A minibinder for the Pogseptimavirus tail protein

The target is the tail protein of Pogseptimavirus, possibly just one domain of it: MSVLDQKTYDIILEEGADFGLRLRLKETELQCTQHPVTGNDENCVEVETPINLTYQEFTGSIADSLEDSATDIGSFTFQKTDAVNGVVDMSLGRAEVTAMLPYAQPTRDKYSPRIRFLGYYDVLVRDTQSDVVTRIMQGKVYFSDGVV

The starting binder has 76 residues: MKKKKKIKKIKIEIEGYYDFGKKELSREELEKIIEEFKKFFIFKKIIKKKIGGKPVIIFPMEIEFEIEEEEEEEEN

Predicted structure:
């Protein structure tokens, strides 16, 4: 199993607020019929099937760089709220968000007086039956100072 | 038994949130936060609401990627 083309998904943490993502994992595929003479695909329909997460273990962390020597800034909490139907919650409590404040630095790629760069995150899923690990999410983490 | 490679698409539907707890946020404070988030994200929808009297900002997003797998066919 390999991931062929994965886009980044950047997140912003807000000081003073809990942060969370409810993830619904689905498999999609085209289901087509084959023309009996040419073998060409016909009548294609996209089908979505929830991914059963029972044997899938989630981890996710934030680091200040992509290098092996990176400093660990923090880790997300995962709860499989409906594993059979592909639902897992990924979160940080507001105390954890506040504790990350010392690591936030001015952004280098876009100026904002209130939003700083924190680091990089990823989310890994390990299939406990095959021991295959897949990175399903990755991106930059920004930090927004609270307004009060 | 013969093997073929199959491309499967994985979709992750995301509902994100910020929960400020018991903190009361003024309309101006919420609008300021949202305006700054717009600089960094293209949101399809942003929902301001109160749940149990608590302010919550909700945004939906979606990620797709593909996985290549080997699959055995059941024809011989």
């Amino acid at each position: 199993m390999s991931v062929l083309d994965q886009k980044t998904y950047d997140i912003i943490l807000e000081e003073g607020a809990d942060f969370g993502l409810r993830l619904r994992l689905k498999e999609t595929e085209l289901q087509c019929t084959q023309h009996p003479v040419t073998g060409n695909d016909e009548n294609c329909v996209e089908v979505e099937t929830p991914i059963n997460l029972t044997y899938q273990e989630f981890t996710g962390s934030i680091a200040d760089s992509l290098e092996d020597s990176a400093t660990d800034i923090g880790s997300f909490t995962f709860q499989k709220t409906d594993a059979v139907n592909g639902v897992v919650d990924m979160s940080l409590g507001r105390a954890e968000v506040t504790a990350m404040l010392p690591y936030a630095q001015p952004t280098r790629d876009k100026y904002s007086p209130r939003i700083r760069f924190l680091g990089y995150y990823d989310v890994l899923v390990r299939d406990t039956q095959s021991d295959v690990v897949t990175r399903i999410m990755q991106g930059k983490v920004y930090f927004s100072d609270g307004v009060v | 038994m013969k093997k073929k490679k199959k491309i499967k698409k994985i979709k992750i539907e995301i509902e994100g949130y910020y929960d400020f707890g018991k903190k009361e946020l003024s309309r101006e404070e919420l609008e300021k936060i949202i305006e700054e988030f717009k600089k960094f994200f293209i949101f399809k929808k942003i929902i301001k609401k109160k749940i149990g009297g608590k302010p919550v900002i909700i945004f939906p997003m979606e990620i797709e990627f593909e996985i290549e797998e080997e699959e055995e066919e059941e024809e011989n």

The binder's first strand pairs backbone to backbone with the target from D18 to T28. Its first helix lies against target I12, E14 and the K110 to I115 stretch, while its third strand passes target Y9 and reaches the target's N-terminus. Every structure here, and every gain, loss or tie in binding, is computed rather than measured. Each trial changes the current lead, initially the starting binder.

The first trial is I67→M, in the third strand, where isoleucine rests on target M1. Set against the current lead, the variant is indistinguishable in predicted binding. Methionine also reaches target S2, V3 and T134, but this wider contact apparently adds little.

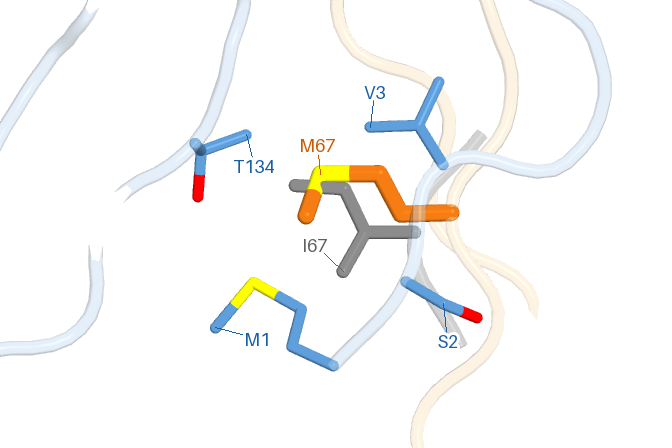
I67→M beside target M1, S2, V3 and T134, with the old side chain gray, the new one orange and target residues blue. Here and below, any dashes link polar atoms that lie close in one sampled model; a bond that most other predictions lack is treated as absent in the text.

Next, K11→Q replaces a first-strand lysine that pairs with the backbone of target K26, touches T28 and forms a salt bridge with E48. Predicted binding is unaffected. Glutamine keeps only the backbone bond, suggesting that the salt bridge is dispensable.

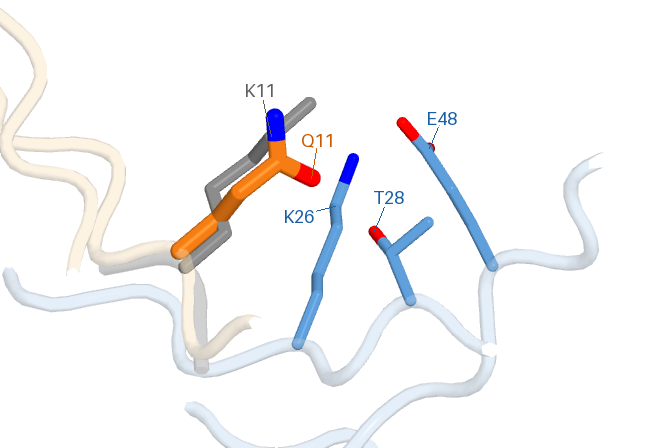
K11→Q with target K26, T28 and E48.

K6→N replaces another first-strand lysine, this one salt-bridged to target E29. It likely leaves complex formation unaffected. Asparagine makes no lasting target contact, so this charge pair probably contributes little too.

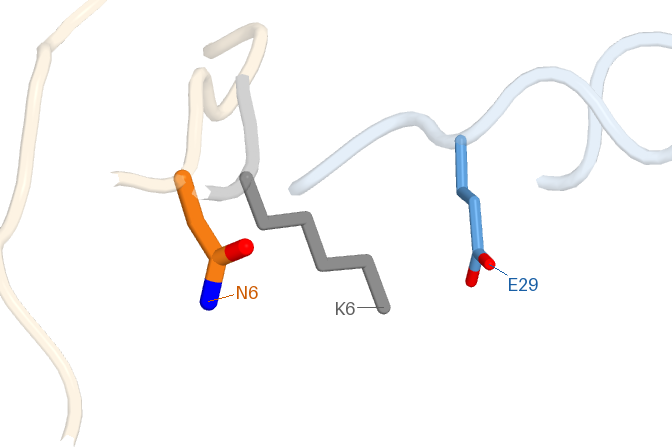
K6→N with target E29.

L25→A shortens a loop residue that only grazes target V147 and V148. Modelled binding matches that of the current lead. Alanine and binder F20 now both touch target V148, without evident benefit.

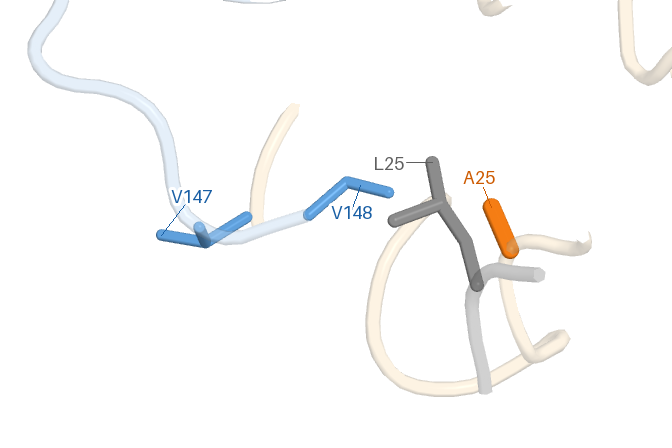
L25→A with target V147 and V148.

Here E13→Y is examined. This first-strand glutamate pairs with the backbone of target R24 and forms a salt bridge with K26, but sits near the like charge of E48. Predicted binding holds steady. Tyrosine keeps the pairing, lies against K26 and hydrogen bonds to E48, plausibly an even trade for the salt bridge.

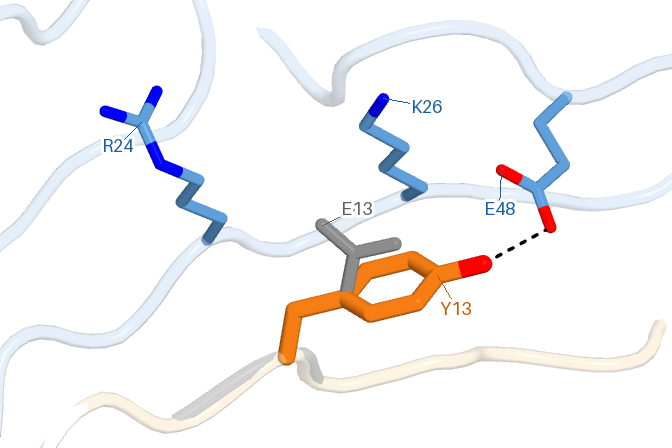
E13→Y with target R24, K26 and E48.

E36→K reverses a charge in the helix, where glutamate touches target I115 and forms a salt bridge with R114. Complex formation is expected to be about as favorable as before. Lysine finds other partners, a salt bridge with target E14 and hydrogen bonds to S144 and the D145 backbone, so this spot seems to accommodate either charge.

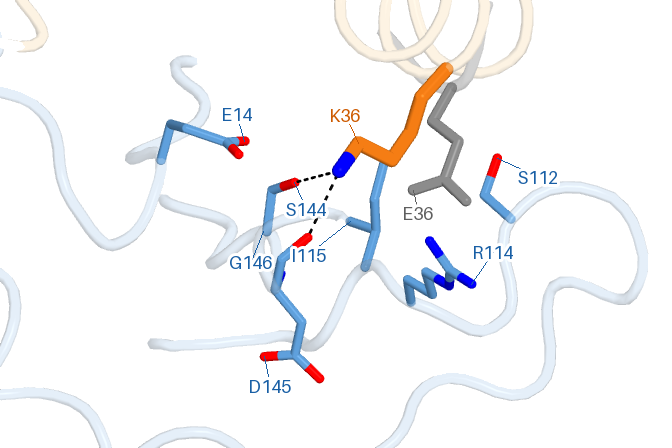
E36→K with target E14, S112, R114, I115, S144, D145 and G146.

M61→D alters a third-strand methionine that leans on target Y9. Against the current lead, its predicted binding is superior. Aspartate stays against Y9 and adds a hydrogen bond to it. A tyrosine hydroxyl is a good partner for a carboxylate, which may explain the gain even though binder K8 loses its salt bridge to target E27. The change is carried forward.

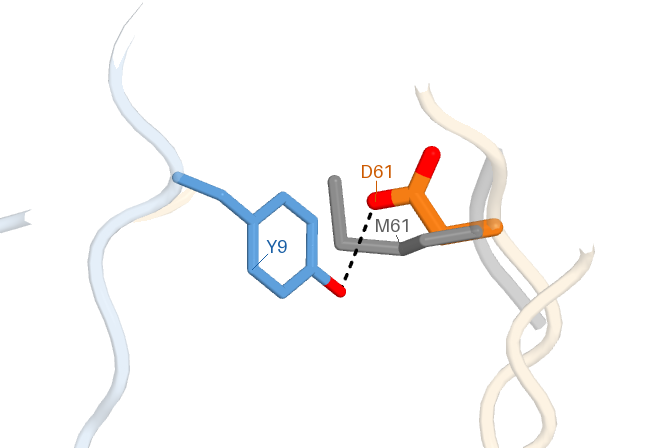
M61→D with target Y9.

Further along that strand, E68→S replaces a glutamate that pairs with the backbone of target S2 and lies against L4. Predicted binding is diminished. Serine only brushes target M1 and S2, suggesting a looser hold on the target's N-terminus.

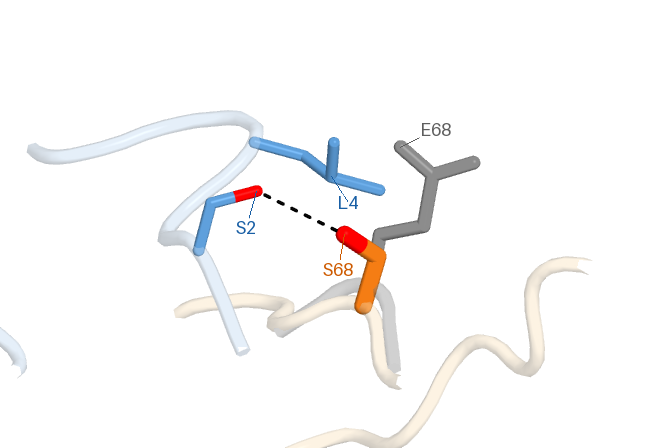
E68→S with target S2 and L4.

Y18→T replaces a first-strand tyrosine that hydrogen bonds to the backbone of target I12 and nestles against I12, L13, E14 and F19. It likely disfavors complex formation strongly. Threonine hardly reaches the target, and the bond between binder D61 and target Y9 also disappears. A short side chain probably cannot fill the ring's space or reach its hydrogen-bond partner.

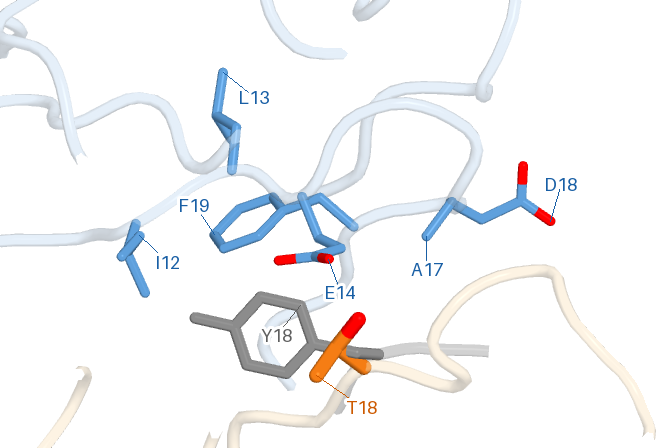
Y18→T with target I12, L13, E14, A17, D18 and F19.

Nearby, F20→K replaces a ring resting on target E14 and A17. The variant is far inferior to the current lead in modelled binding. Lysine forms a salt bridge with E14 but leaves A17, while the binder's third strand loses its bonds to target S2, L4 and Y9. A charge pair seems a poor substitute for aromatic packing here.

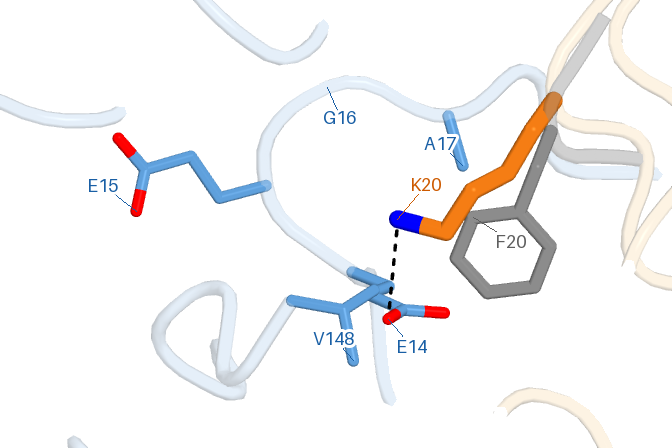
F20→K with target E14, E15, G16, A17 and V148.

E68→I returns to the glutamate beside target S2 and L4. Predicted binding is reduced. Isoleucine holds no steady contact, and binder E66 loses its backbone bond to target L4. Both a small polar residue and a branched hydrophobic one thus give up the pairing with S2, which may be their shared cost.

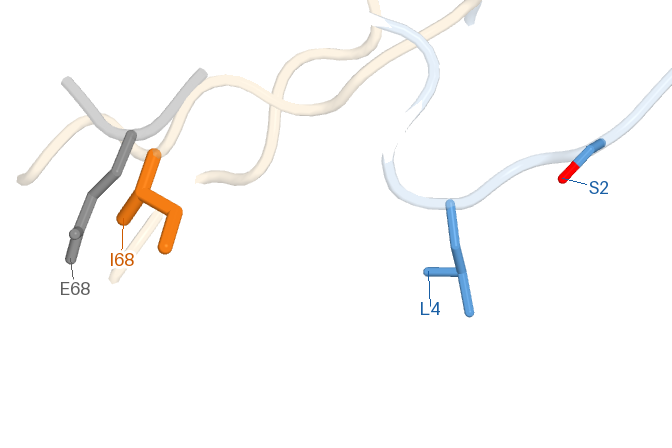
E68→I with target S2 and L4.

E69→D shortens the neighboring glutamate, which touches target M1. It likely disfavors complex formation. Aspartate still touches M1, and although binder F59 loses contact with target L21, the local contacts offer no clear explanation.

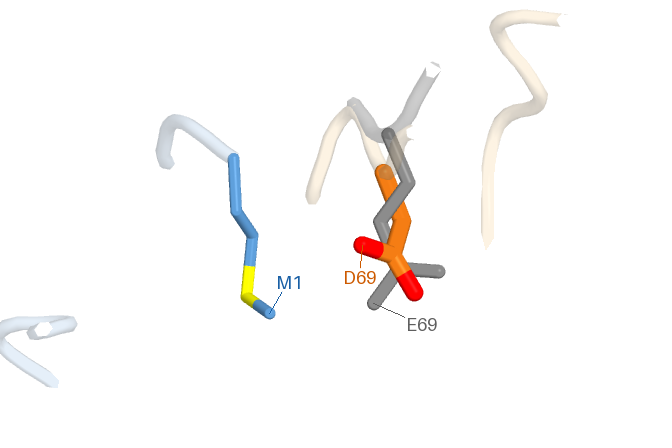
E69→D with target M1.

I7→A trims a first-strand residue that only skims target L4. Its computed binding falls below that of the current lead. Alanine has no steady target contact, binder E68 lets go of target S2 and L4, and D61 loses its bond to target Y9. The isoleucine may act indirectly, by supporting the binder's third strand.

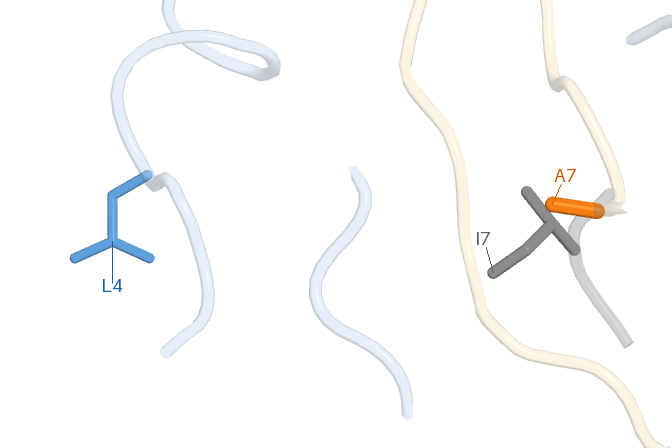
I7→A with target L4.

Here D19→L is examined. This first-strand aspartate pairs with the backbone of target D18, bringing their negative side chains close together. Predicted binding is enhanced. Leucine keeps the backbone bond and lies against D18, so the likely benefit is relief of repulsion along with added packing. The change joins D61 in the current lead.

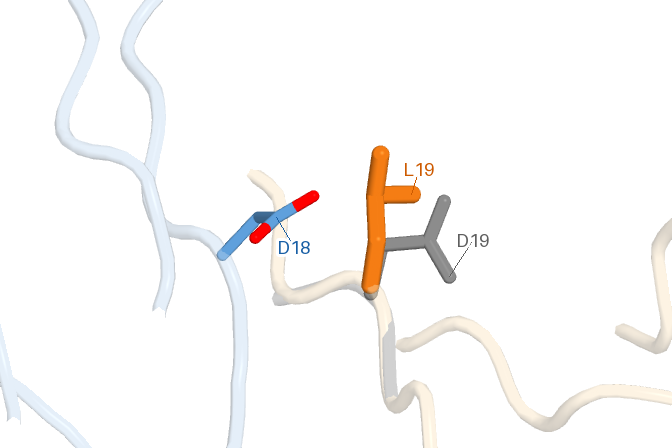
D19→L with target D18.

I14→V removes a methyl group from a first-strand residue set against target Y9, L21 and L23. It likely disfavors complex formation. Valine retains the leucines but no longer reaches Y9, suggesting that this hydrophobic patch needs the longer side chain.

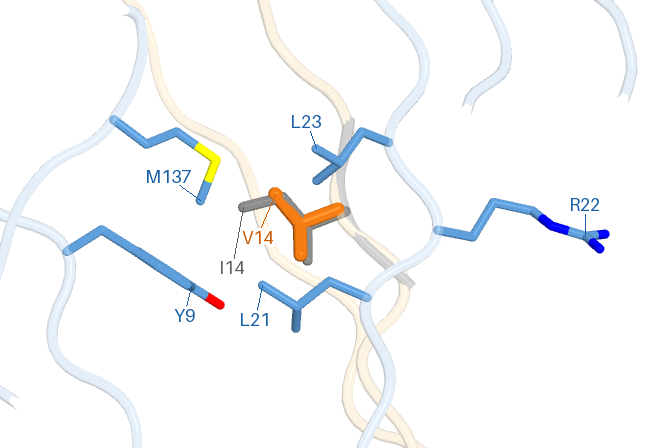
I14→V with target Y9, L21, R22, L23 and M137.

E13→D shortens the glutamate that lies against target R24 and K26, near E48. The variant and the current lead are indistinguishable in predicted binding. Aspartate keeps the R24 backbone bond and the K26 salt bridge, with less packing and no close approach to E48. Glutamate, tyrosine and aspartate all share that backbone bond, which probably matters more than the side chain.

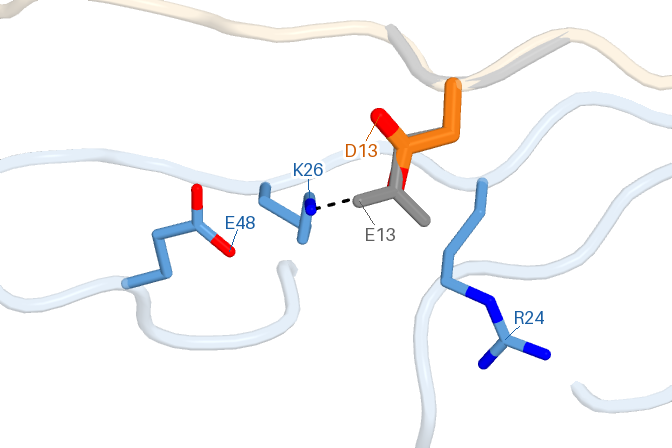
E13→D with target R24, K26 and E48.

K9→R alters a first-strand lysine that pairs with the backbone of target T28. Modelled binding is diminished. Arginine preserves both the charge and the pairing. Elsewhere, binder F40 loses some of its hold on target K110 and S112, and F59 leaves target L21, but nothing at position 9 accounts for the result.

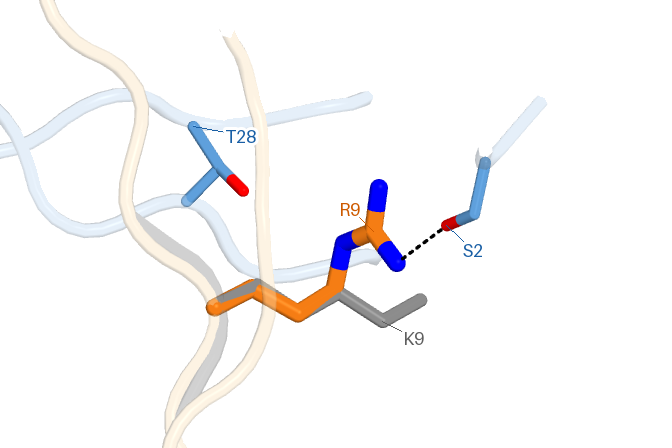
K9→R with target S2 and T28.

F40→G removes a helix side chain surrounded by target T107, K110, S112, I115 and Y142. It likely disfavors complex formation by a wide margin. Glycine retains only a backbone hydrogen bond to K110, and binder D61 loses its bond to target Y9. Emptying this pocket is the probable cause, and glycine's flexibility may also unsettle the helix.

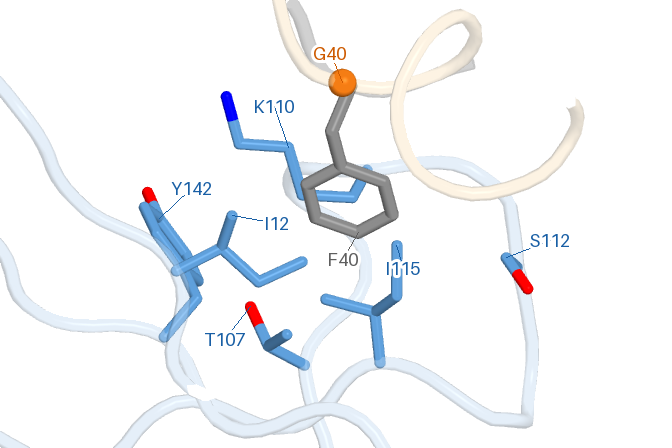
F40→G with target I12, T107, K110, S112, I115 and Y142.

The best design overall carries D19→L/M61→D. Its modelled interface is confident, and it is predicted to bind far better than the starting binder: MKKKKKIKKIKIEIEGYYLFGKKELSREELEKIIEEFKKFFIFKKIIKKKIGGKPVIIFPDEIEFEIEEEEEEEEN

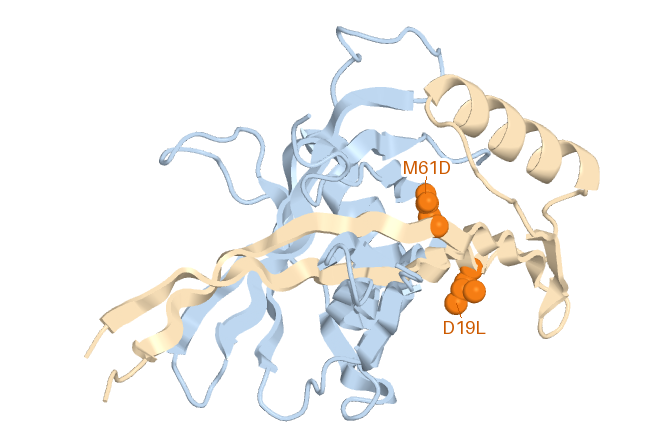
The final complex, with the target pale blue, the binder pale orange and the side chains that differ from the start as orange spheres.

Against this target, the predictions favor a binder strand paired along target D18 to T28 and anchored by large side chains. Binder Y18 supplies a ring and a hydrogen bond at target I12, F20 covers target E14 and A17, and F40 in the helix fills the pocket by target I115 and Y142. The replacements tried at these positions carry the largest predicted losses. Binder position 14 prefers a hydrophobic side chain long enough to reach target Y9, position 61 a hydrogen-bond partner for that tyrosine, such as aspartate, and position 19 an uncharged residue, such as leucine, opposite target D18.

Binder positions 6, 11, 13, 25, 36 and 67 tolerate the changes tried, and individual salt bridges seem to count for little. The predictions favor keeping binder I7, K9, E68 and E69, although the reasons are less certain. They argue against placing a negative charge beside target D18, shrinking the anchoring side chains, or trading an aromatic contact for a salt bridge.